The target was a bacterial DUF4286 family protein.

Target sequence: MLSYEVTVKVRTDLQAAFERYMREKHIPEIWDTLCFTFIQFEQNEEGHFRTCYQTPKRADYDRYIAAHANALRADFMQHFPDGCEVSRQVFESKQEWRINQ

Starting nanobody (VHH), numbered sequentially along the chain: QVQLVESGGGLVQPGGSLRLSCVASGFTFSSAGDRRIGWFRQAPGKEREGLSLIKVSDGGKTSYSDSVKGRFTISRDNAKNTVYLQMNSLKPEDTAVYYCVALLFSSTKPAEYWGQGTQVTVSS

Computed backbone of the complex, before any changes:
């Protein structure tokens, strides 16, 4: 399982608009790529956001980067040309523990 | 309550075809803006794989994974609240449980719903 993590520090006056954009446009359009099988969207106490995209196949992540990421990032920049600081990391799942399986 | 009920699974030979159906209840296709319905599958011992999505409003735009593009076709019948997956040129690696999935992108809370799944087995 590969996890693609995007963190966005959003200027306070933009946080409501950013949350709406992510929920109503950006995340749905990422689902439409069929590159990921899990998406989790979170906000911390400072109002900054984290989105985690997961896929079991490295090839699907590579396809997302090669075929889709540039257009989706350009759309983000059109809506939020400033006031956002973006950080991106890729993780490989090593082990997971669950209660109540 | 939103419910999704799959049907049409079974045993088929390589190169064969199947048509899966997913009947939705608890919402209507024609009244919703930002909704996708589609198909995921999970083979034994493997992770879930997204196959196809259809935006059930706005002209019915479709998406396909590379593993099924050209072989599988998603369609809908809004009057029956039903989504179909036509699966052609089936291969042994298509053997899996196939799930109908609804993704609702509402203004307040996104939600996902899963059917119970239908088994597809491709074997000679």
């Amino acid at each position: 399982m590969l996890s693609y993590e995007v963190t966005v520090k959003v200027r306070t006056d933009l946080q409501a608009a950013f949350e709406r954009y992510m929920r109503e446009k950006h995340i749905p359009e990422i689902w439409d790529t069929l590159c990921f099988t899990f998406i989790q969207f979170e906000q911390n106490e400072e109002g900054h956001f984290r989105t985690c995209y997961q896929t079991p196949k490295r090839a699907d992540y590579d396809r997302y980067i090669a075929a889709h990421a540039n257009a989706l990032r350009a759309d983000f920049m059109q809506h939020f040309p400033d006031g956002c600081e973006v950080s991106r990391q890729v993780f490989e799942s090593k082990q997971e523990w669950r209660i109540n399986q | 309550q939103v419910q999704l009920v799959e049907s049409g699974g079974g045993l088929v030979q390589p190169g064969g075809s199947l048509r899966l159906s997913c009947v939705a209840s608890g919402f209507t296709f024609s009244s919703a803006g930002d909704r996708r319905i589609g198909w995921f599958r999970q083979a034994p011992g493997k992770e879930r794989e997204g196959l196809s999505l259809i935006k059930v409003s706005d002209g019915g735009k479709t998406s396909y994974s590379d593993s099924v593009k050209g072989r599988f076709t998603i369609s809908r019948d809004n009057a029956k609240n039903t989504v179909y997956l036509q699966m052609n040129s089936l291969k042994p690696e298509d053997t899996a449980v196939y799930y109908c999935v609804a993704l609702l992108f509402s203004s307040t809370k996104p939600a996902e719903y899963w059917g119970q799944g239908t088994q597809v087995t491709v074997s000679s």

All structures and outcomes here were predicted by computation, and none was tested in the lab.

The first design combined R to L at position 36 with L to D at position 103, and was predicted to hurt binding badly. In the parent, the starting nanobody, R36 in CDR1 formed a salt bridge with target D32, and L103 in CDR3 lay against target W31. The variant could not be placed reliably on the target. Losing a charge pair and putting a carboxylate beside an aromatic ring were both plausible costs, and the parent was kept.

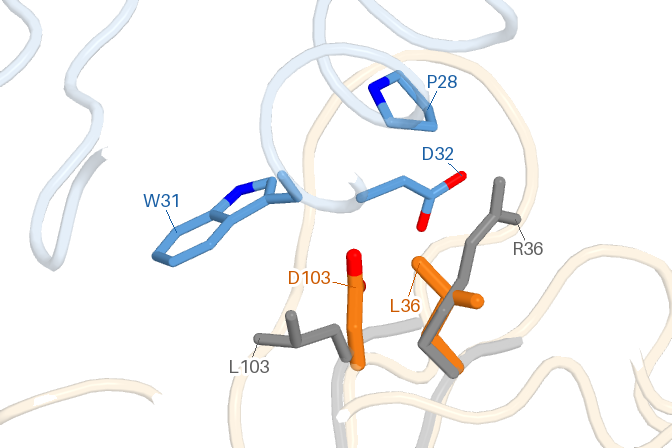
R to L at position 36 and L to D at position 103, overlaid on the parent's pose, with old side chains in gray, new ones in orange and target P28, W31 and D32 in blue. Here and below, any dashes link polar atoms that lie close in one sampled model; the description keeps to bonds found in a majority of the models.

Checked in silico, R to Y at position 36 looked like a major downgrade. This replacement alone left the binding mode uncertain. Tyrosine can donate a hydrogen bond but has no positive charge, which suggested that the salt bridge to target D32 was an important anchor.

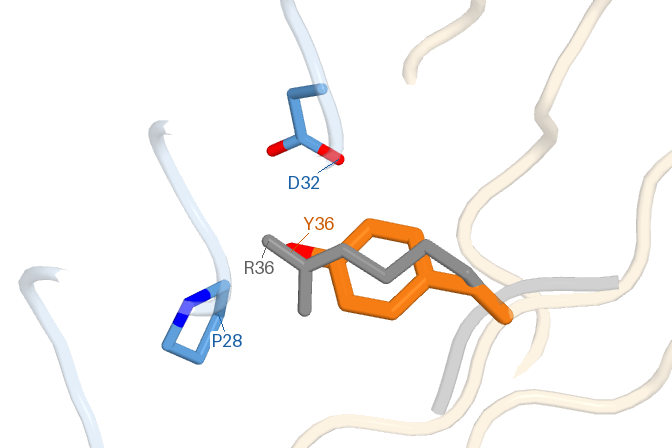
R to Y at position 36, overlaid on the parent's pose, with target P28 and D32.

It seemed that L to V at position 103 and F to M at position 105, when placed in the parent, were unfavorable to predicted binding. Both original CDR3 residues rested on target W31, and F105 also covered target P28. No dependable complex emerged for the variant. A shorter side chain at one position and a missing ring at the other may have loosened this hydrophobic cluster.

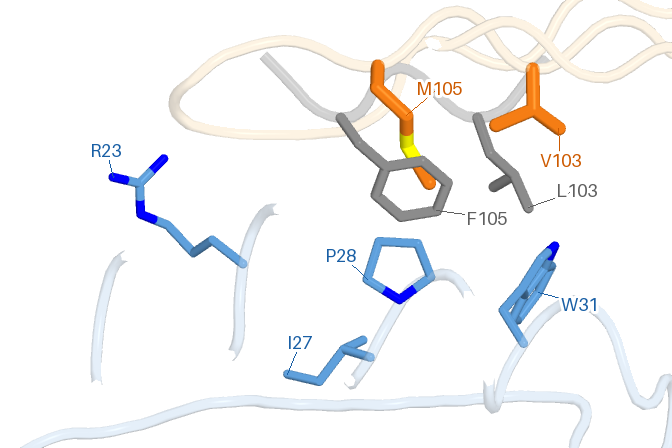
L to V at position 103 and F to M at position 105, with target R23, I27, P28 and W31.

With F to V at position 105 and S to D at position 107, modelled binding weakened sharply. The parent's S107, in CDR3, hydrogen-bonded to target R23 through its backbone. Aspartate might in principle pair with that arginine, but valine offered far less surface than phenylalanine to target P28 and W31. The variant had no clear placement in which to check either effect.

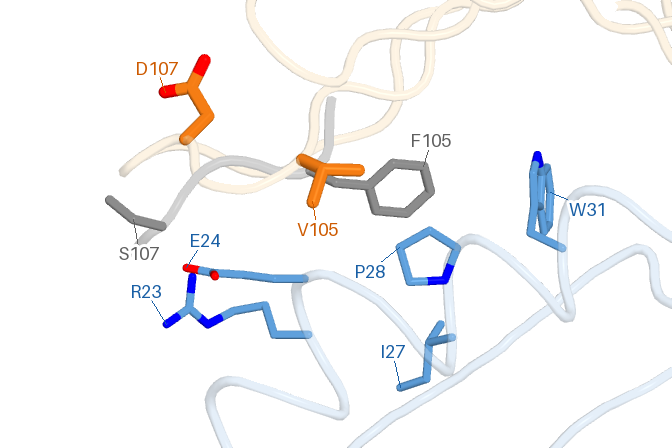
F to V at position 105 and S to D at position 107, with target R23, E24, I27, P28 and W31.

Next came R to L at position 36 with L to Y at position 53. The pair was predicted to hurt binding severely, and its geometry was unresolved. In the parent, L53 in CDR2 nestled against target W31 and L34, where a tyrosine might have been too bulky. Removing the salt bridge to target D32 could have explained the result by itself, however.

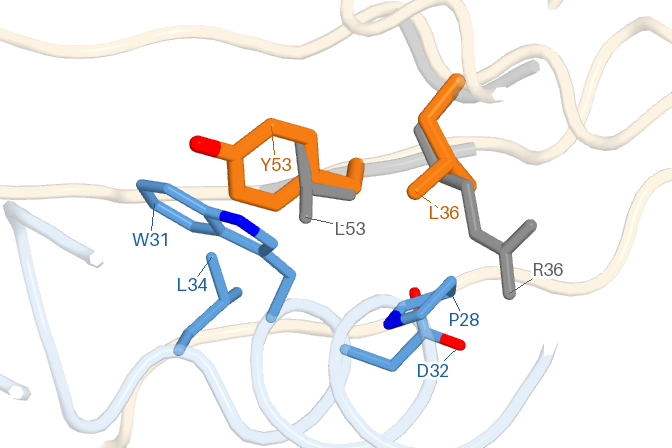
R to L at position 36 and L to Y at position 53, overlaid on the parent's pose, with target P28, W31, D32 and L34.

An in silico check of T to W at position 108 pointed to a downgrade. The parent's T108, in CDR3, only grazed target R23. Tryptophan can stack against arginine, but here the prediction gave no trustworthy arrangement of the complex. So faint an original contact did little to explain the loss.

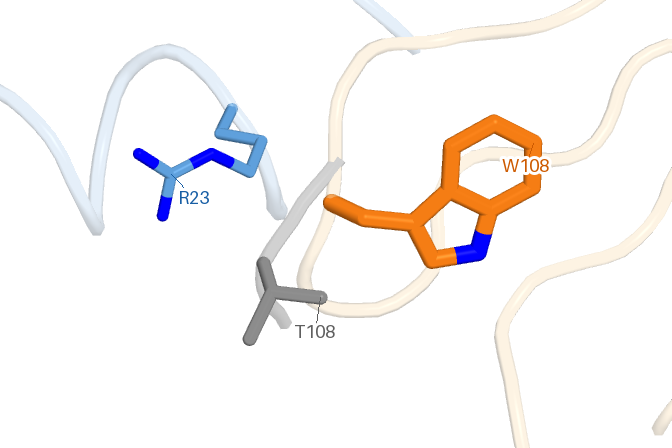
T to W at position 108, with target R23.

Placed in the parent, F to I at position 105 and S to Q at position 106 seemed unfavorable to computed binding. The binder's S106 had merely brushed target R23, whereas F105 had sat on target P28 and W31. Swapping a flat ring for a branched aliphatic group was therefore the likelier cause, although the replacements were not separated and the new contacts were uncertain.

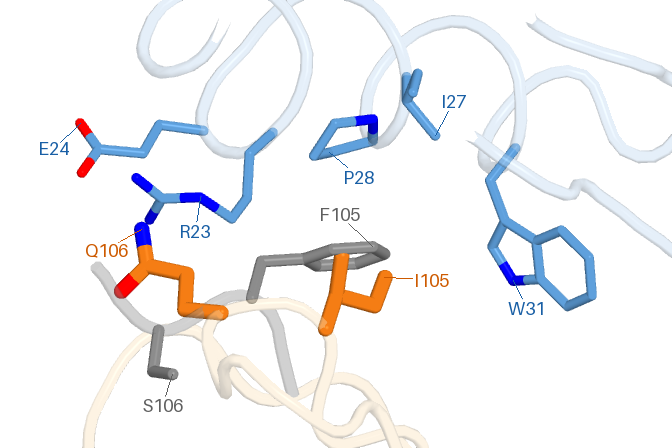
F to I at position 105 and S to Q at position 106, with target R23, E24, I27, P28 and W31.

With D to N at position 34 and S to N at position 57, predicted binding improved. In CDR1, D34 had scarcely reached target E24, but N34 made a hydrogen bond to its backbone. An amide can donate such a bond, and it may also have relieved repulsion between the two acids. Position 57 in CDR2 had no lasting target contact before or after, so the contacts pointed to position 34 without isolating it. This design became the parent.

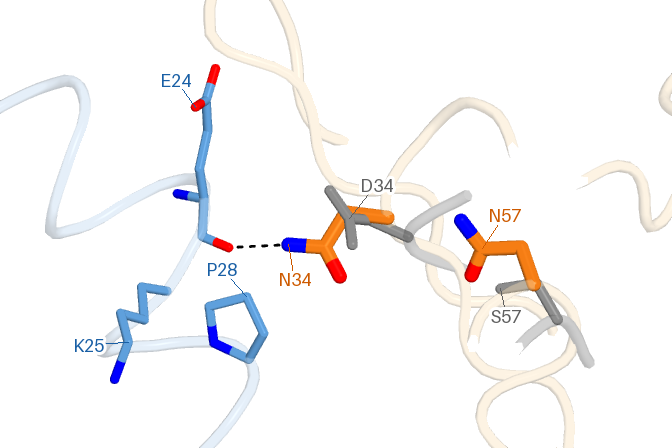
D to N at position 34 and S to N at position 57, with target E24, K25 and P28.

The next design paired R to V at position 35 with D to G at position 58, and was predicted to help binding. Neither position, in CDR1 and CDR2 respectively, engaged the target consistently in either form. Elsewhere, binder R36 added packing against target D32, while binder S107 lost its backbone hydrogen bond to target R23. The benefit was presumably indirect, perhaps through loop shape. Both replacements were carried into the new parent.

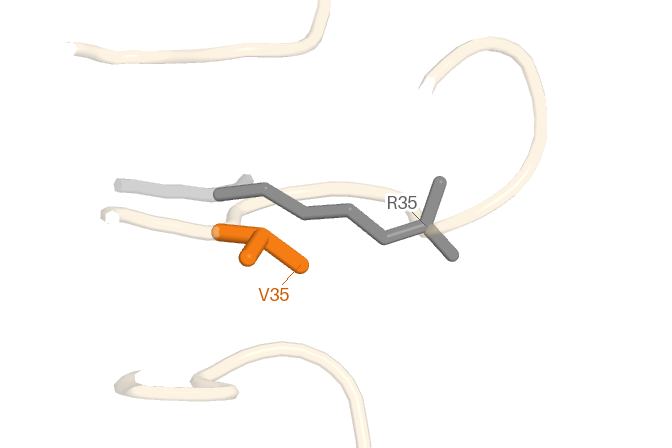
R to V at position 35, with no target residue near enough to draw.

Evaluated in silico, L to W at position 103 looked like a steep downgrade. The new tryptophan still met target W31, while packing against target D32 passed from binder S63 to binder L53. The larger ring may have nudged the surrounding interface out of register, so that keeping the contact did not mean keeping the fit.

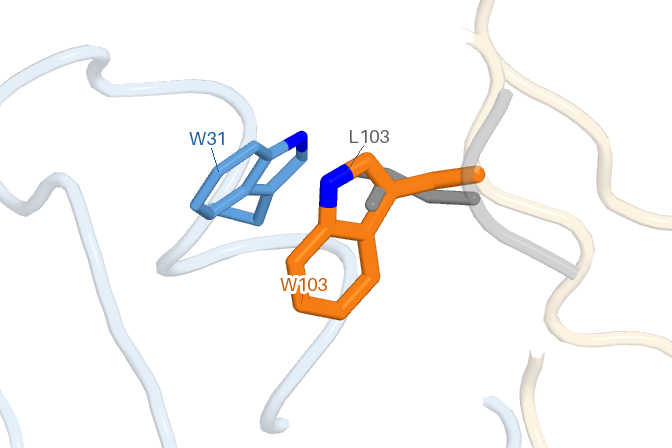
L to W at position 103, with target W31.

It appeared that L to I at position 103 and S to T at position 107 were strongly unfavorable to the parent's predicted binding. I103 stayed against target W31, and T107 made a glancing contact with target R23 where serine had held none steadily. However, framework E49 lost its salt bridge to target K57, and framework S63 its packing on target D32. Branching next to the backbone at either replaced position may have shifted how the nanobody sat.

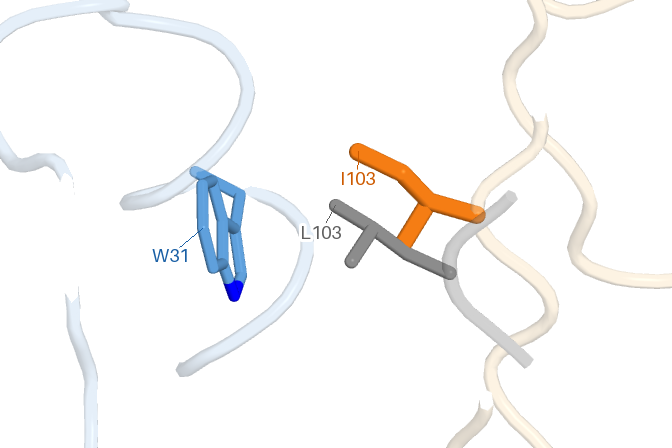
L to I at position 103, with target W31.

With L to M at position 103, computed binding weakened. Methionine preserved the contact with target W31, but binder S63 again stopped packing against target D32. The penalty was smaller than for tryptophan, as might be expected of a flexible chain closer to leucine in size. The site seemed to favor leucine's particular shape over hydrophobicity alone.

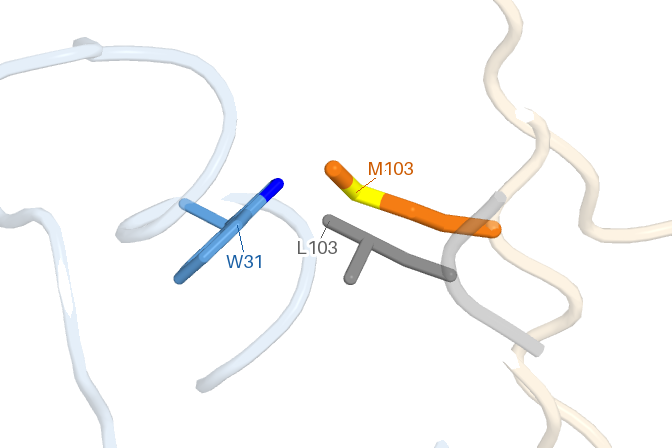
L to M at position 103, with target W31.

Then came I to M at position 37, which was predicted to leave binding about the same. Neither side chain at this CDR1 position made a persistent contact with the target, consistent with a conservative exchange having little effect. The parent retained I37.

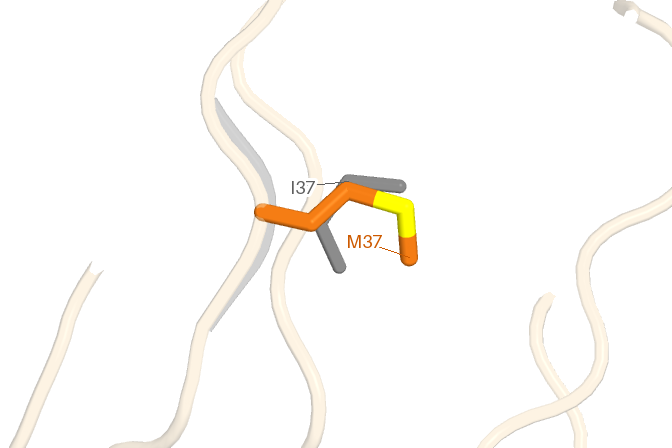
I to M at position 37, with no target residue near enough to draw.

Checked computationally, N to R at position 34 with F to Q at position 105 looked like a large downgrade, with no well-defined complex. The design removed the asparagine that bonded to the backbone of target E24, and put a polar amide in place of the ring covering target P28 and W31. Either could have contributed.

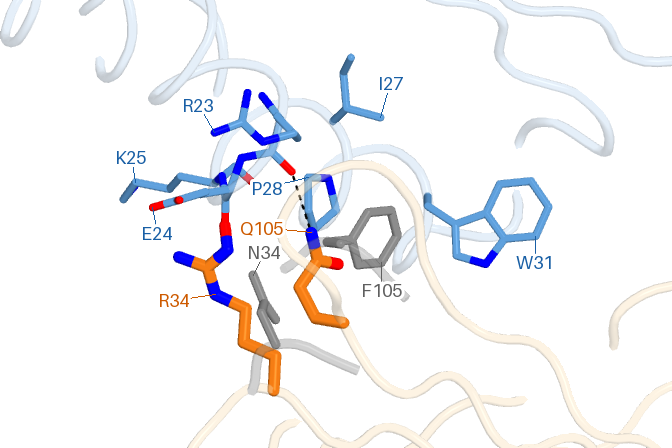
N to R at position 34 and F to Q at position 105, with target R23, E24, K25, I27, P28 and W31.

Introduced into the parent alone, F to H at position 105 seemed highly unfavorable to modelled binding. Its contacts could not be assigned reliably. Histidine is aromatic but smaller and more polar than phenylalanine, so the patch formed by target P28 and W31 apparently needed a nonpolar face, and not simply a ring.

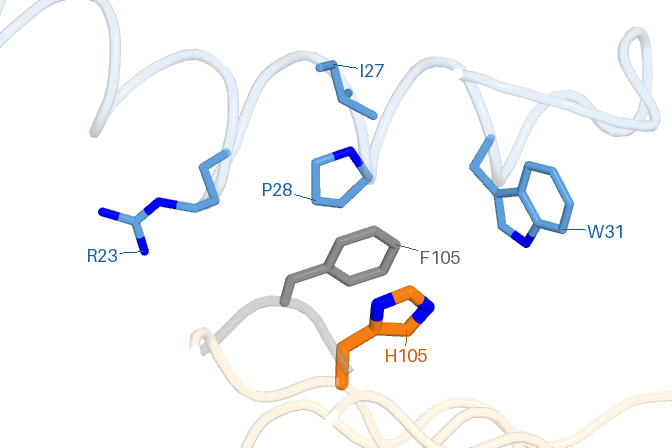
F to H at position 105, with target R23, I27, P28 and W31.

With R to N at position 36 and F to E at position 105, predicted binding fell steeply, and the nanobody found no convincing position. Short, neutral asparagine could not reproduce the salt bridge to target D32, and glutamate brought charge to a nonpolar site. Both positions had already been sensitive to single replacements, so both probably mattered.

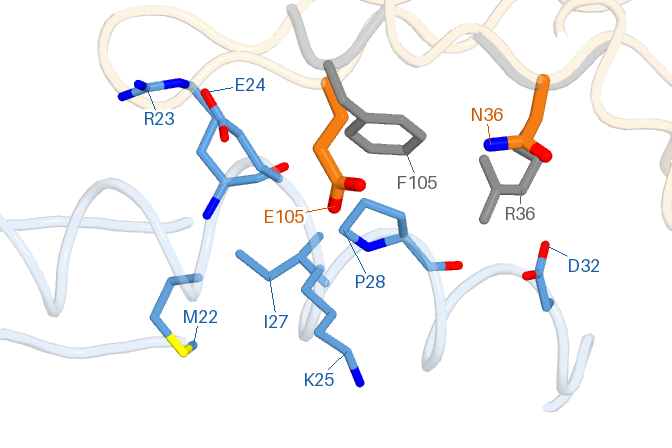
R to N at position 36 and F to E at position 105, overlaid on the parent's pose, with target residues including R23, I27, P28 and D32.

Another design joined F to E at position 105 with S to M at position 107. It was predicted to hurt binding greatly and gave no reliable geometry. Since S107 had no stable target contact in this parent, suspicion fell mainly on the glutamate, which would be costly to bury against target P28 and W31.

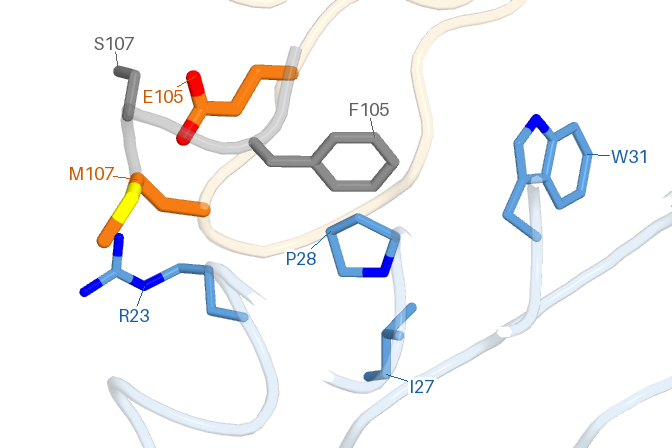
F to E at position 105 and S to M at position 107, with target R23, I27, P28 and W31.

In silico, N to E at position 34 with F to W at position 105 looked like a severe downgrade. Glutamate restored a negative charge near target E24 and lacked the amide of N34, while tryptophan may have been too large for the space beside target P28 and W31. With the binding mode undetermined, neither explanation could be singled out.

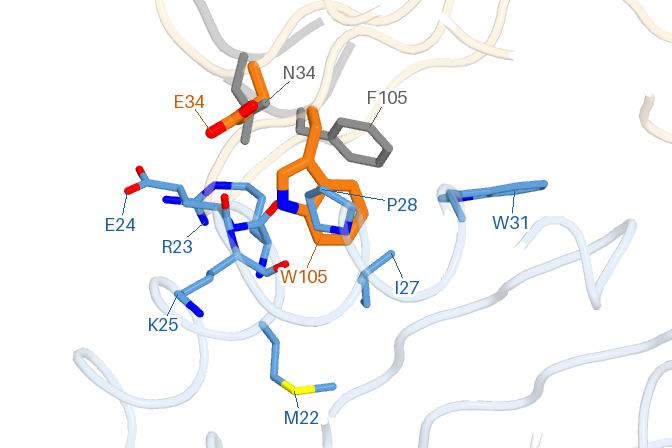
N to E at position 34 and F to W at position 105, overlaid on the parent's pose, with target residues including R23, E24, P28 and W31.

It seemed that L to F at position 104, when placed in the parent, was strongly favorable to predicted binding. This CDR3 position made no sustained target contact as either residue. Its neighbor F105, however, gained packing against target R23 and I27, while binder R36 lost its packing on target D32 but kept the salt bridge. The new ring may have braced the loop so that F105 lay more fully on the target's helical surface. The replacement was kept.

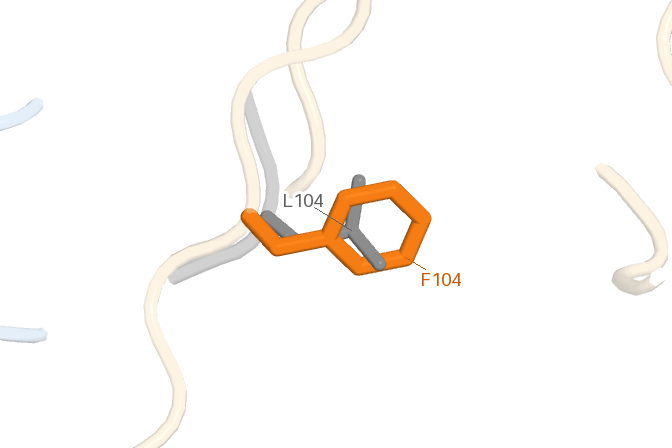
L to F at position 104, with no target residue near enough to draw.

That design was the best overall, with a confidently modelled interface and far better predicted binding than the start. It carried D to N at position 34, R to V at position 35, S to N at position 57, D to G at position 58 and L to F at position 104.

Final sequence: QVQLVESGGGLVQPGGSLRLSCVASGFTFSSAGNVRIGWFRQAPGKEREGLSLIKVNGGGKTSYSDSVKGRFTISRDNAKNTVYLQMNSLKPEDTAVYYCVALFFSSTKPAEYWGQGTQVTVSS

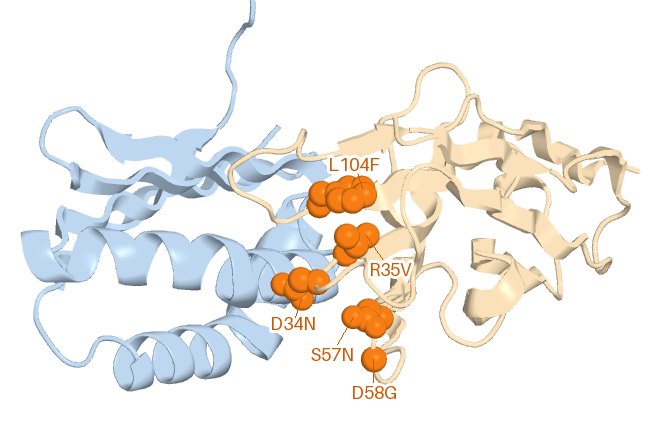
The whole final complex, with the target in pale blue, the binder in pale orange and side chains that differ from the start as orange spheres.

The predictions favored a closely fitted hydrophobic core around target W31, made of binder F40, L53, L103 and F105, with F105 extending over target R23, I27 and P28. Leucine at 103 and phenylalanine at 105 outperformed every design that replaced them. Beside this core, the preferred residues were a positively charged arginine at 36 for target D32 and a neutral amide at 34 for the backbone of target E24. Binder K61 and S63 also engaged target D32, and binder E49 and D66 paired with target K57 and R63 respectively, although those four binder positions were never varied.

Residues without steady contacts counted too, most clearly phenylalanine at 104. The things to avoid, according to the predictions, were losing the charge at 36, altering the size or shape of 103, making 105 more polar, and placing tryptophan at 108. Designs with paired replacements also argued, less directly, against an acid at 34 and a smaller or larger side chain at 105.